The target was a ribbon-helix-helix domain-containing protein from Alphaproteobacteria: MPPAIRKCSVSIAGHATSISLEADFWLALKAIAARRGVSLNALIAGIDSRREGNLSSALRVFVLNDLQALLTAAGFSTDPSPSDLSPDPDPPASSPPG

The starting binder was a nanobody, numbered sequentially along its chain: EVKLVESGGGLVQPGGSLRLSCAASGSVSNLYYMGWYRQTPGKQRDLVADISYNGYPFYGDSVKGRFTISRDNTKNTVYLQMNSLKPEDTAVYYCYGLSVYGEQYWGQGTQVTVSS

Modelled complex:
């Protein structure tokens, strides 16, 4: 089943704007706003003012960037270089070294 | 405990500049956001700017284009360069940090006054 898309109206700079996002992205944005101590509208308005594409795409990218920053600060690398080895569990199913 | 220590506030004329600094010290946790809020008397704190651990900044509408936030993760320090200051920027500016565990840390506040 494709993820459910929710259409919500938010006030940006005094104007109602309709935004369509998958439910998990709405939940992520709400959690990010709460952790940062800002209203959801204020967060979205700030993202809208920086956007280089449609607003829904900018919001999804913002959520991704927030998760990447959290992982990096927690000690995981999000760089896909060959030296990017997680401190987490061993590689799946392939032969372990010696 | 994480402690946030602010510096750089003061009195400045309209059109002037100030640079705020805030260093995190103590039982260091990785602060995945650091930034600045401001508060005028009788109002709630408003986000001025913050910046993620990966260096992605976010600005409130009223300061966009005039303020620049940056951070140095090797010093656990965030900086706010404030240019083209206006009387409306007069406020107490609070350093803010958010840990990977969701803990919020606040500085003591520093007064910025923009007046002729």

Every structure and binding outcome here is a prediction from a modelled interface, and none was measured.

The first variant combined Y32W in CDR1 with V100F in CDR3, and its predicted affinity diminished versus the starting design. Y32 had hydrogen-bonded to target R35 and rested against target A69 and L70, while V100 had sat on target L70, A73 and A74. The variant could not be placed reliably, so crowding by the larger rings was only a possible explanation.

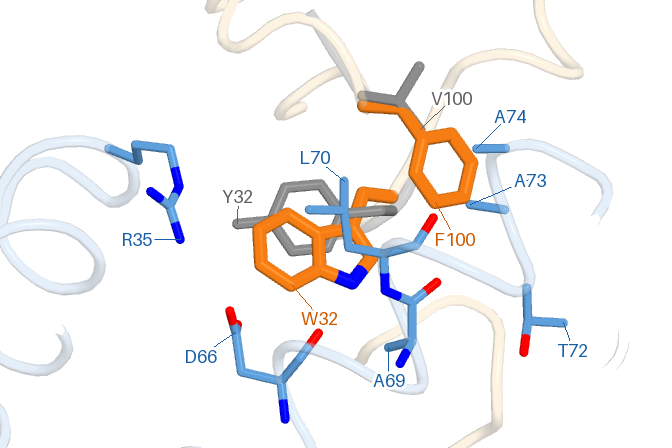
Y32W and V100F overlaid on the earlier pose near target R35, L70 and A73, with old side chains gray, new ones orange and target residues blue. Only one of the repeated predictions is pictured each time, with dashes for its possible hydrogen bonds; some don't hold up in repeat predictions, and the text doesn't count them.

With Y53R and N54Y in CDR2, modelled engagement with the target faded. Y53 had covered target T72 and A73, and N54 had touched target A69 and hydrogen-bonded to target T72. No dependable pose emerged, but a charge and a bulky ring may have fitted poorly against these small helical residues.

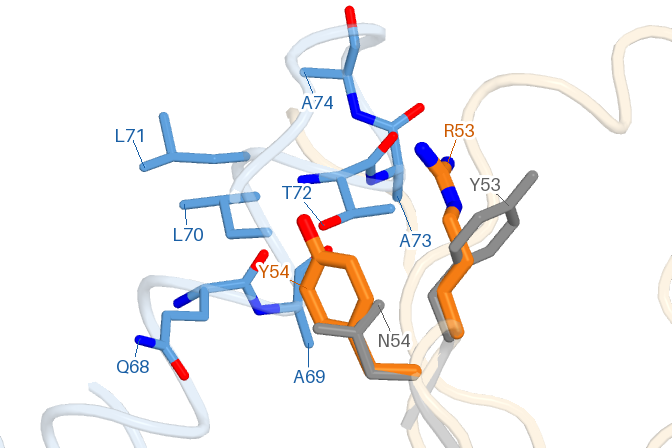
Y53R and N54Y overlaid on the earlier pose near target A69, T72 and A73.

For Y32R and Y33W in CDR1 with Y56T and Y59I in CDR2, predicted binding deteriorated. Y33 had lain against target R36 and D66, hydrogen-bonding to the latter, whereas Y56 and Y59 had only grazed the target. An arginine at binder position 32 might have been repelled by target R35, though the new contacts were unresolved and no change was isolated.

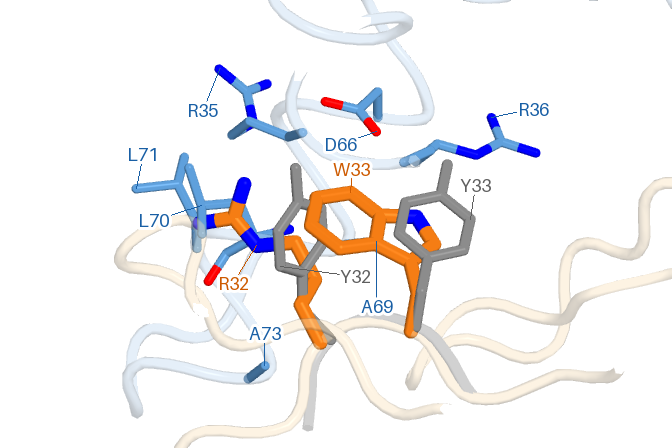
Y32R and Y33W overlaid on the earlier pose near target R35, R36 and D66.

F58L in CDR2, with L98I, V100N and Q104A in CDR3, left predicted affinity diminished. F58 had covered target L43, G46 and I47, L98 had leaned on target R35, and Q104 had hydrogen-bonded to that arginine's backbone. The pose was uncertain. Shrinking F58 and making V100 polar could each have weakened a nonpolar contact.

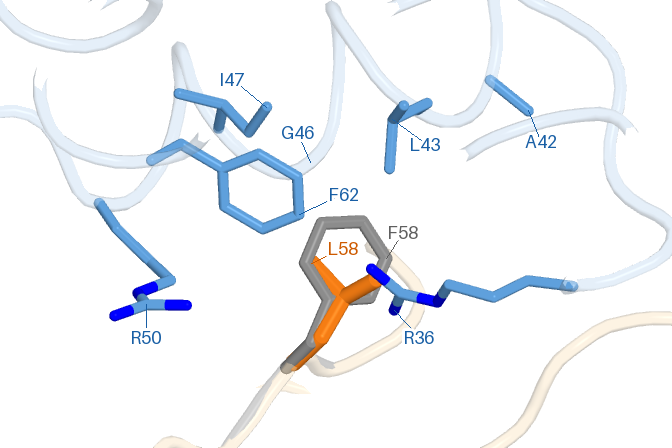
F58L overlaid on the earlier pose near target L43, G46 and I47.

The V100W variant's engagement was predicted to fade. Valine had fitted against target L70, A73 and A74, and no reliable placement was found with tryptophan. Since this change came alone, it suggested that the patch suited a compact nonpolar side chain better than a large ring.

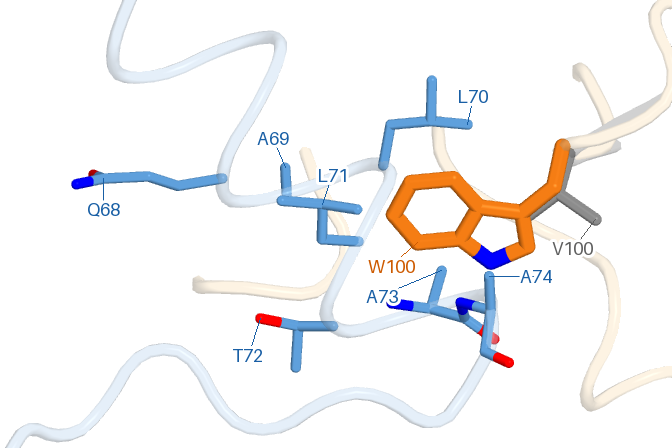
V100W overlaid on the earlier pose near target L70, A73 and A74.

With Y96N in CDR3, computed binding held steady, and the change was not kept. Y96 had hydrogen-bonded to the backbone of target R35. That bond appeared dispensable, although the pose was too uncertain to show whether anything replaced it.

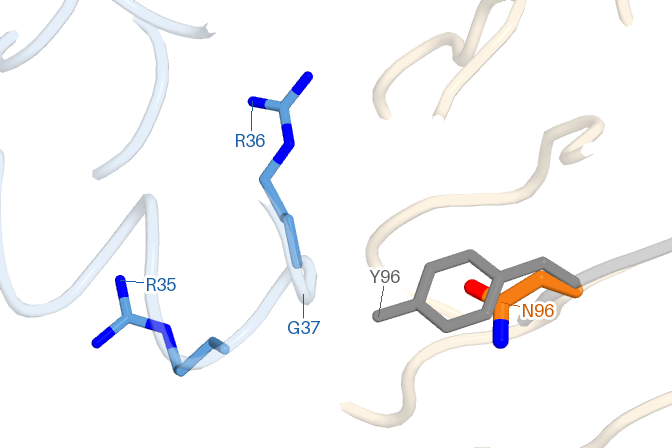
Y96N beside target R35, R36 and G37.

Pairing Y33F with Y53P lowered predicted affinity. Phenylalanine lacked the hydroxyl for bonding to target D66, while proline removed the ring lying on target T72 and A73 and could have strained CDR2. Without a trustworthy pose, either remained a plausible cause.

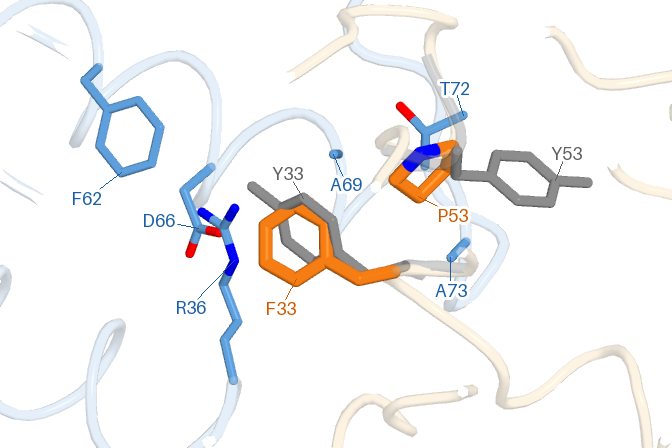
Y33F and Y53P overlaid on the earlier pose near target D66, T72 and A73.

The Y56I variant's modelled engagement remained steady, and the starting sequence stayed the working design. Tyrosine and isoleucine both just brushed target N65, consistent with a peripheral CDR2 position where the ring added little.

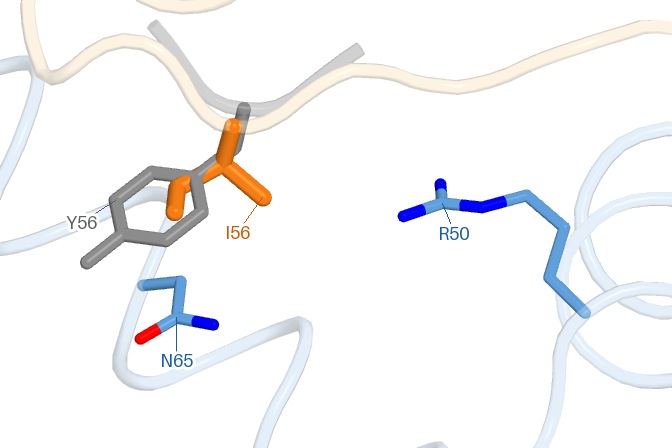
Y56I beside target R50 and N65.

For N30S, Y33F, N54G and Y56N together, predicted binding deteriorated. N30, in CDR1, had touched target A73 and hydrogen-bonded to its backbone. The changes put that bond at risk and removed the groups suited to bonding with target D66 and T72. Lost polar contacts were a reasonable inference, but the variant's placement was unresolved.

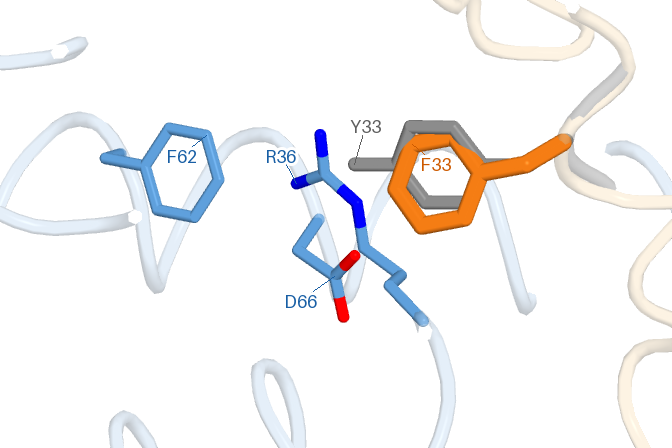
Y33F overlaid on the earlier pose near target R36, F62 and D66.

Y33F with Y96F also reduced predicted affinity. Both rings remained, without the hydroxyls for bonding to target D66 and the backbone of target R35, and no clear pose resulted. The earlier tolerance of Y96N pointed toward the Y33 hydroxyl, although Y33F was not tested alone.

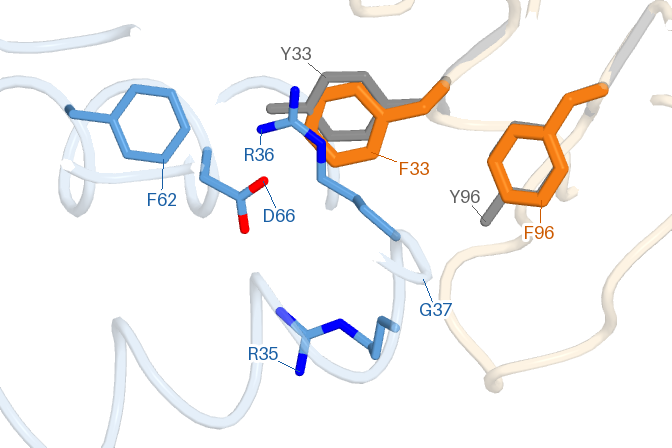
Y33F and Y96F overlaid on the earlier pose near target R35, R36 and D66.

With Y32E and Y59L, engagement faded in the prediction. Glutamate might have paired with target R35, but it gave up the ring on target A69 and L70 and would have brought negative charge near target D66. Y59 had only skimmed target G46. The new contacts could not be established.

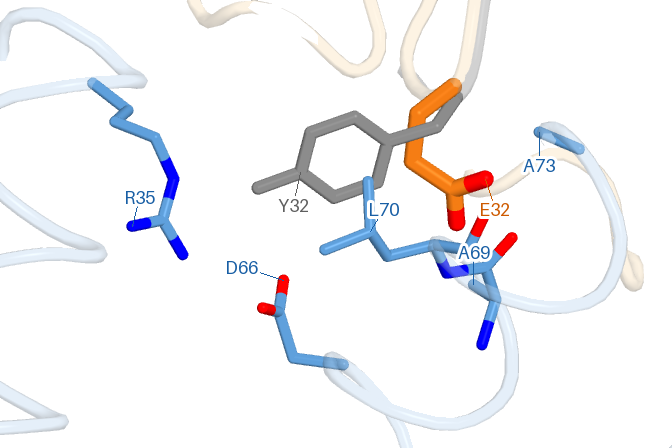
Y32E overlaid on the earlier pose near target R35, D66 and L70.

For Y32F alone, computed binding deteriorated. The variant had no reliable pose, but its only chemical difference was the missing hydroxyl. This suggested that the hydrogen bond to target R35 mattered, and that a ring against target A69 and L70 was not enough.

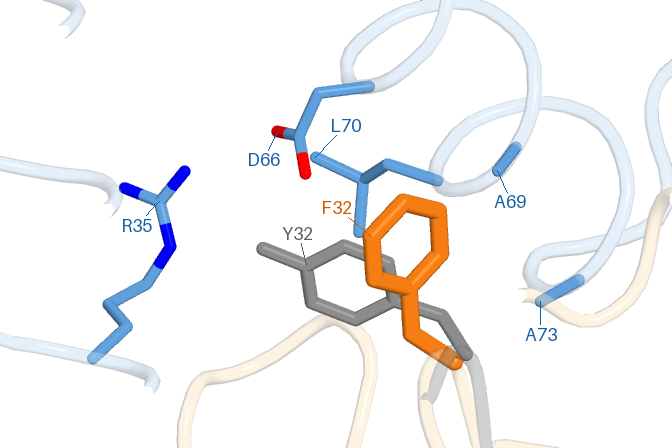
Y32F overlaid on the earlier pose near target R35, A69 and L70.

G102Y in CDR3 improved predicted affinity and became the working design. Glycine had made no stable contact, whereas tyrosine lay against target R35 and L70. The added surface apparently outweighed the loss of packing between binder Y33 and target D66.

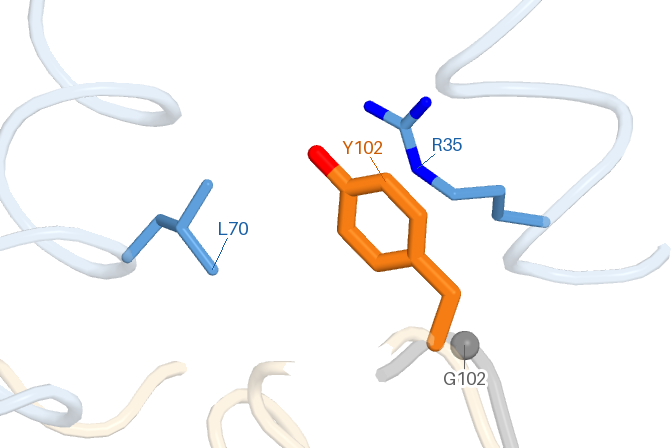
G102Y beside target R35 and L70.

With S52T and Y56G in CDR2, modelled engagement intensified, and both changes were carried forward. S52 had scarcely reached target A69, but threonine, with its extra methyl group, settled against it. Position 56 had no lasting contact before or after. Binder Y33, D50 and N54 gained packing on target D66, R36 and T72, respectively, while binder K64 lost a hydrogen bond to target S49 and Y102 left target L70. A closer CDR2 fit may have explained the gain, with either change contributing.

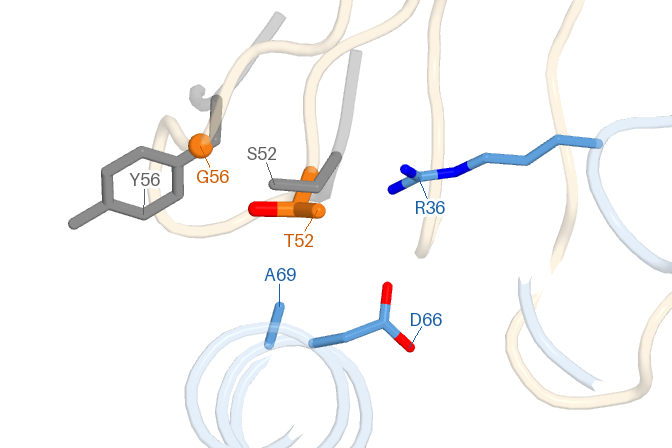
S52T and Y56G with target R36, D66 and A69.

For V28I, Y32N, L98T and V100S, predicted binding deteriorated sharply versus the working design. V28 had made no persistent contact, but Y32 by then hydrogen-bonded to target R35 and D66 and lay against both, as well as target A69 and L70. L98 and V100 had covered target R35 and the patch around target A73. No firm pose emerged, but smaller polar side chains probably stripped away much of this packing.

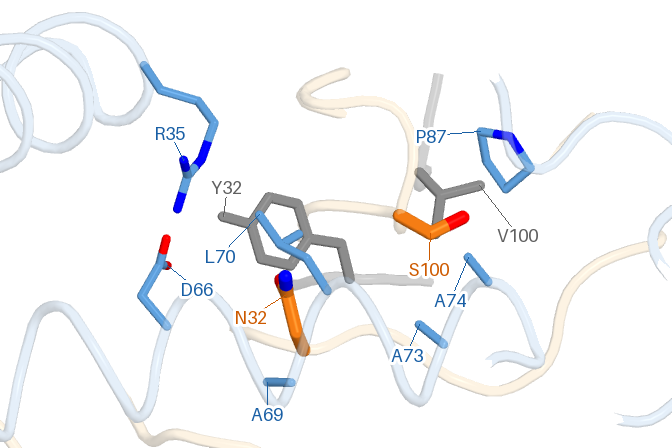
Y32N and V100S with target R35, D66, L70 and A73.

S29P, Y59F, Y101F and Y102L together improved predicted affinity, and all entered the working design. Positions 29 in CDR1 and 101 in CDR3 had no regular target contact in either form. F59 rested on target R50 as Y59 had, and L102 only grazed target R35, where Y102 had packed. Binder F58 gained contact with target R36, but the contacts did not clearly explain the improvement.

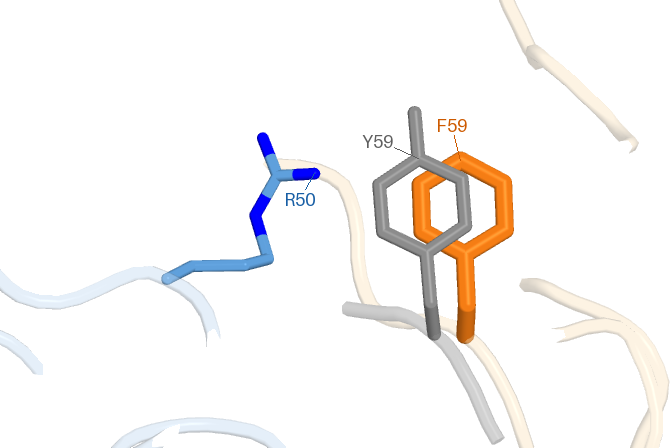
Y59F beside target R50.

The T52Y variant's computed engagement faded, so threonine stayed. Tyrosine kept the contact with target A69, reached target D66 and hydrogen-bonded to both it and target R36. The pose shifted, bringing binder F58 onto target R50 and L102 onto target R35. However, Y32 lost its bond and packing with target R35, and Y33 lost its bond to target D66. The new contacts seemingly did not repay those lost from CDR1.

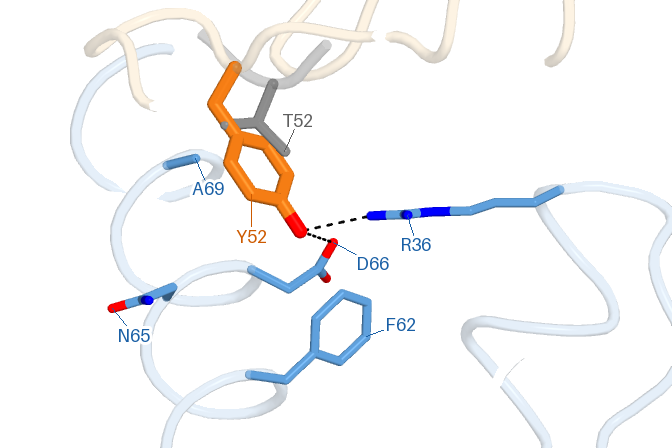
T52Y beside target R36, D66 and A69.

With N30H, N54L, P57A and F58T, predicted binding deteriorated sharply, and the working design was retained. N30 had bonded to the backbone of target A73, N54 had met target A69 and T72, and P57 had brushed target R50. F58 had spanned target R36, L43, G46 and F62, a surface threonine could hardly cover. The uncertain pose and simultaneous changes left the cause open.

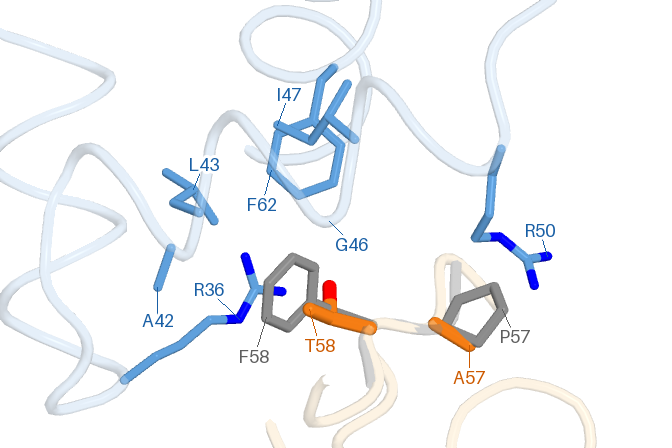
F58T and P57A overlaid on the earlier pose near target L43, G46, R50 and F62.

The best design carried S29P, S52T, Y56G, Y59F, Y101F and G102L. It was predicted to bind far better than the start, with moderate confidence in its interface. Its sequence was: EVKLVESGGGLVQPGGSLRLSCAASGSVPNLYYMGWYRQTPGKQRDLVADITYNGGPFFGDSVKGRFTISRDNTKNTVYLQMNSLKPEDTAVYYCYGLSVFLEQYWGQGTQVTVSS

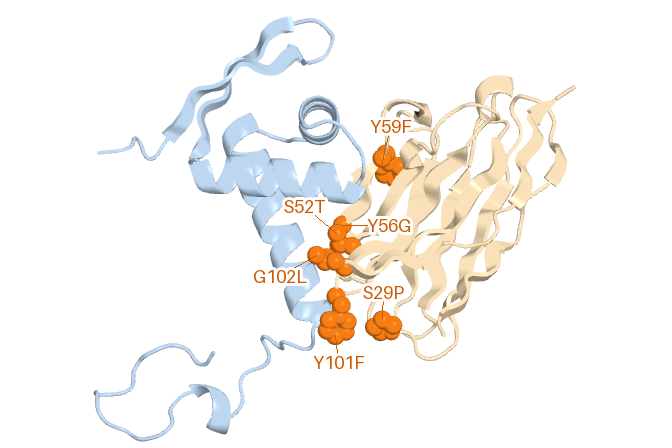
The final complex, with the target pale blue, the binder pale orange and side chains differing from the start as orange spheres.

The predictions favored tyrosines at binder positions 32 and 33, combining ring packing with hydrogen bonds to target R35 and D66, with the most direct evidence for Y32. They also favored compact V100 on target L70, A73 and A74, and threonine over tyrosine at position 52 beside target A69. Aromatic F58 near target L43 and F62, and N30, Y53 and N54 along the target helix from A69 to A73, were supported only by combined changes. The salt bridge from binder D50 to target R36 and the framework contacts of Y37 and L47 persisted untested.

Gains came from around this core, including a larger side chain than glycine at binder position 102, and position 56 tolerated variation. The predictions argued against bulky rings at binder positions 52 and 100, removing the hydroxyls of Y32 or Y33, and trading several packing residues for small polar ones.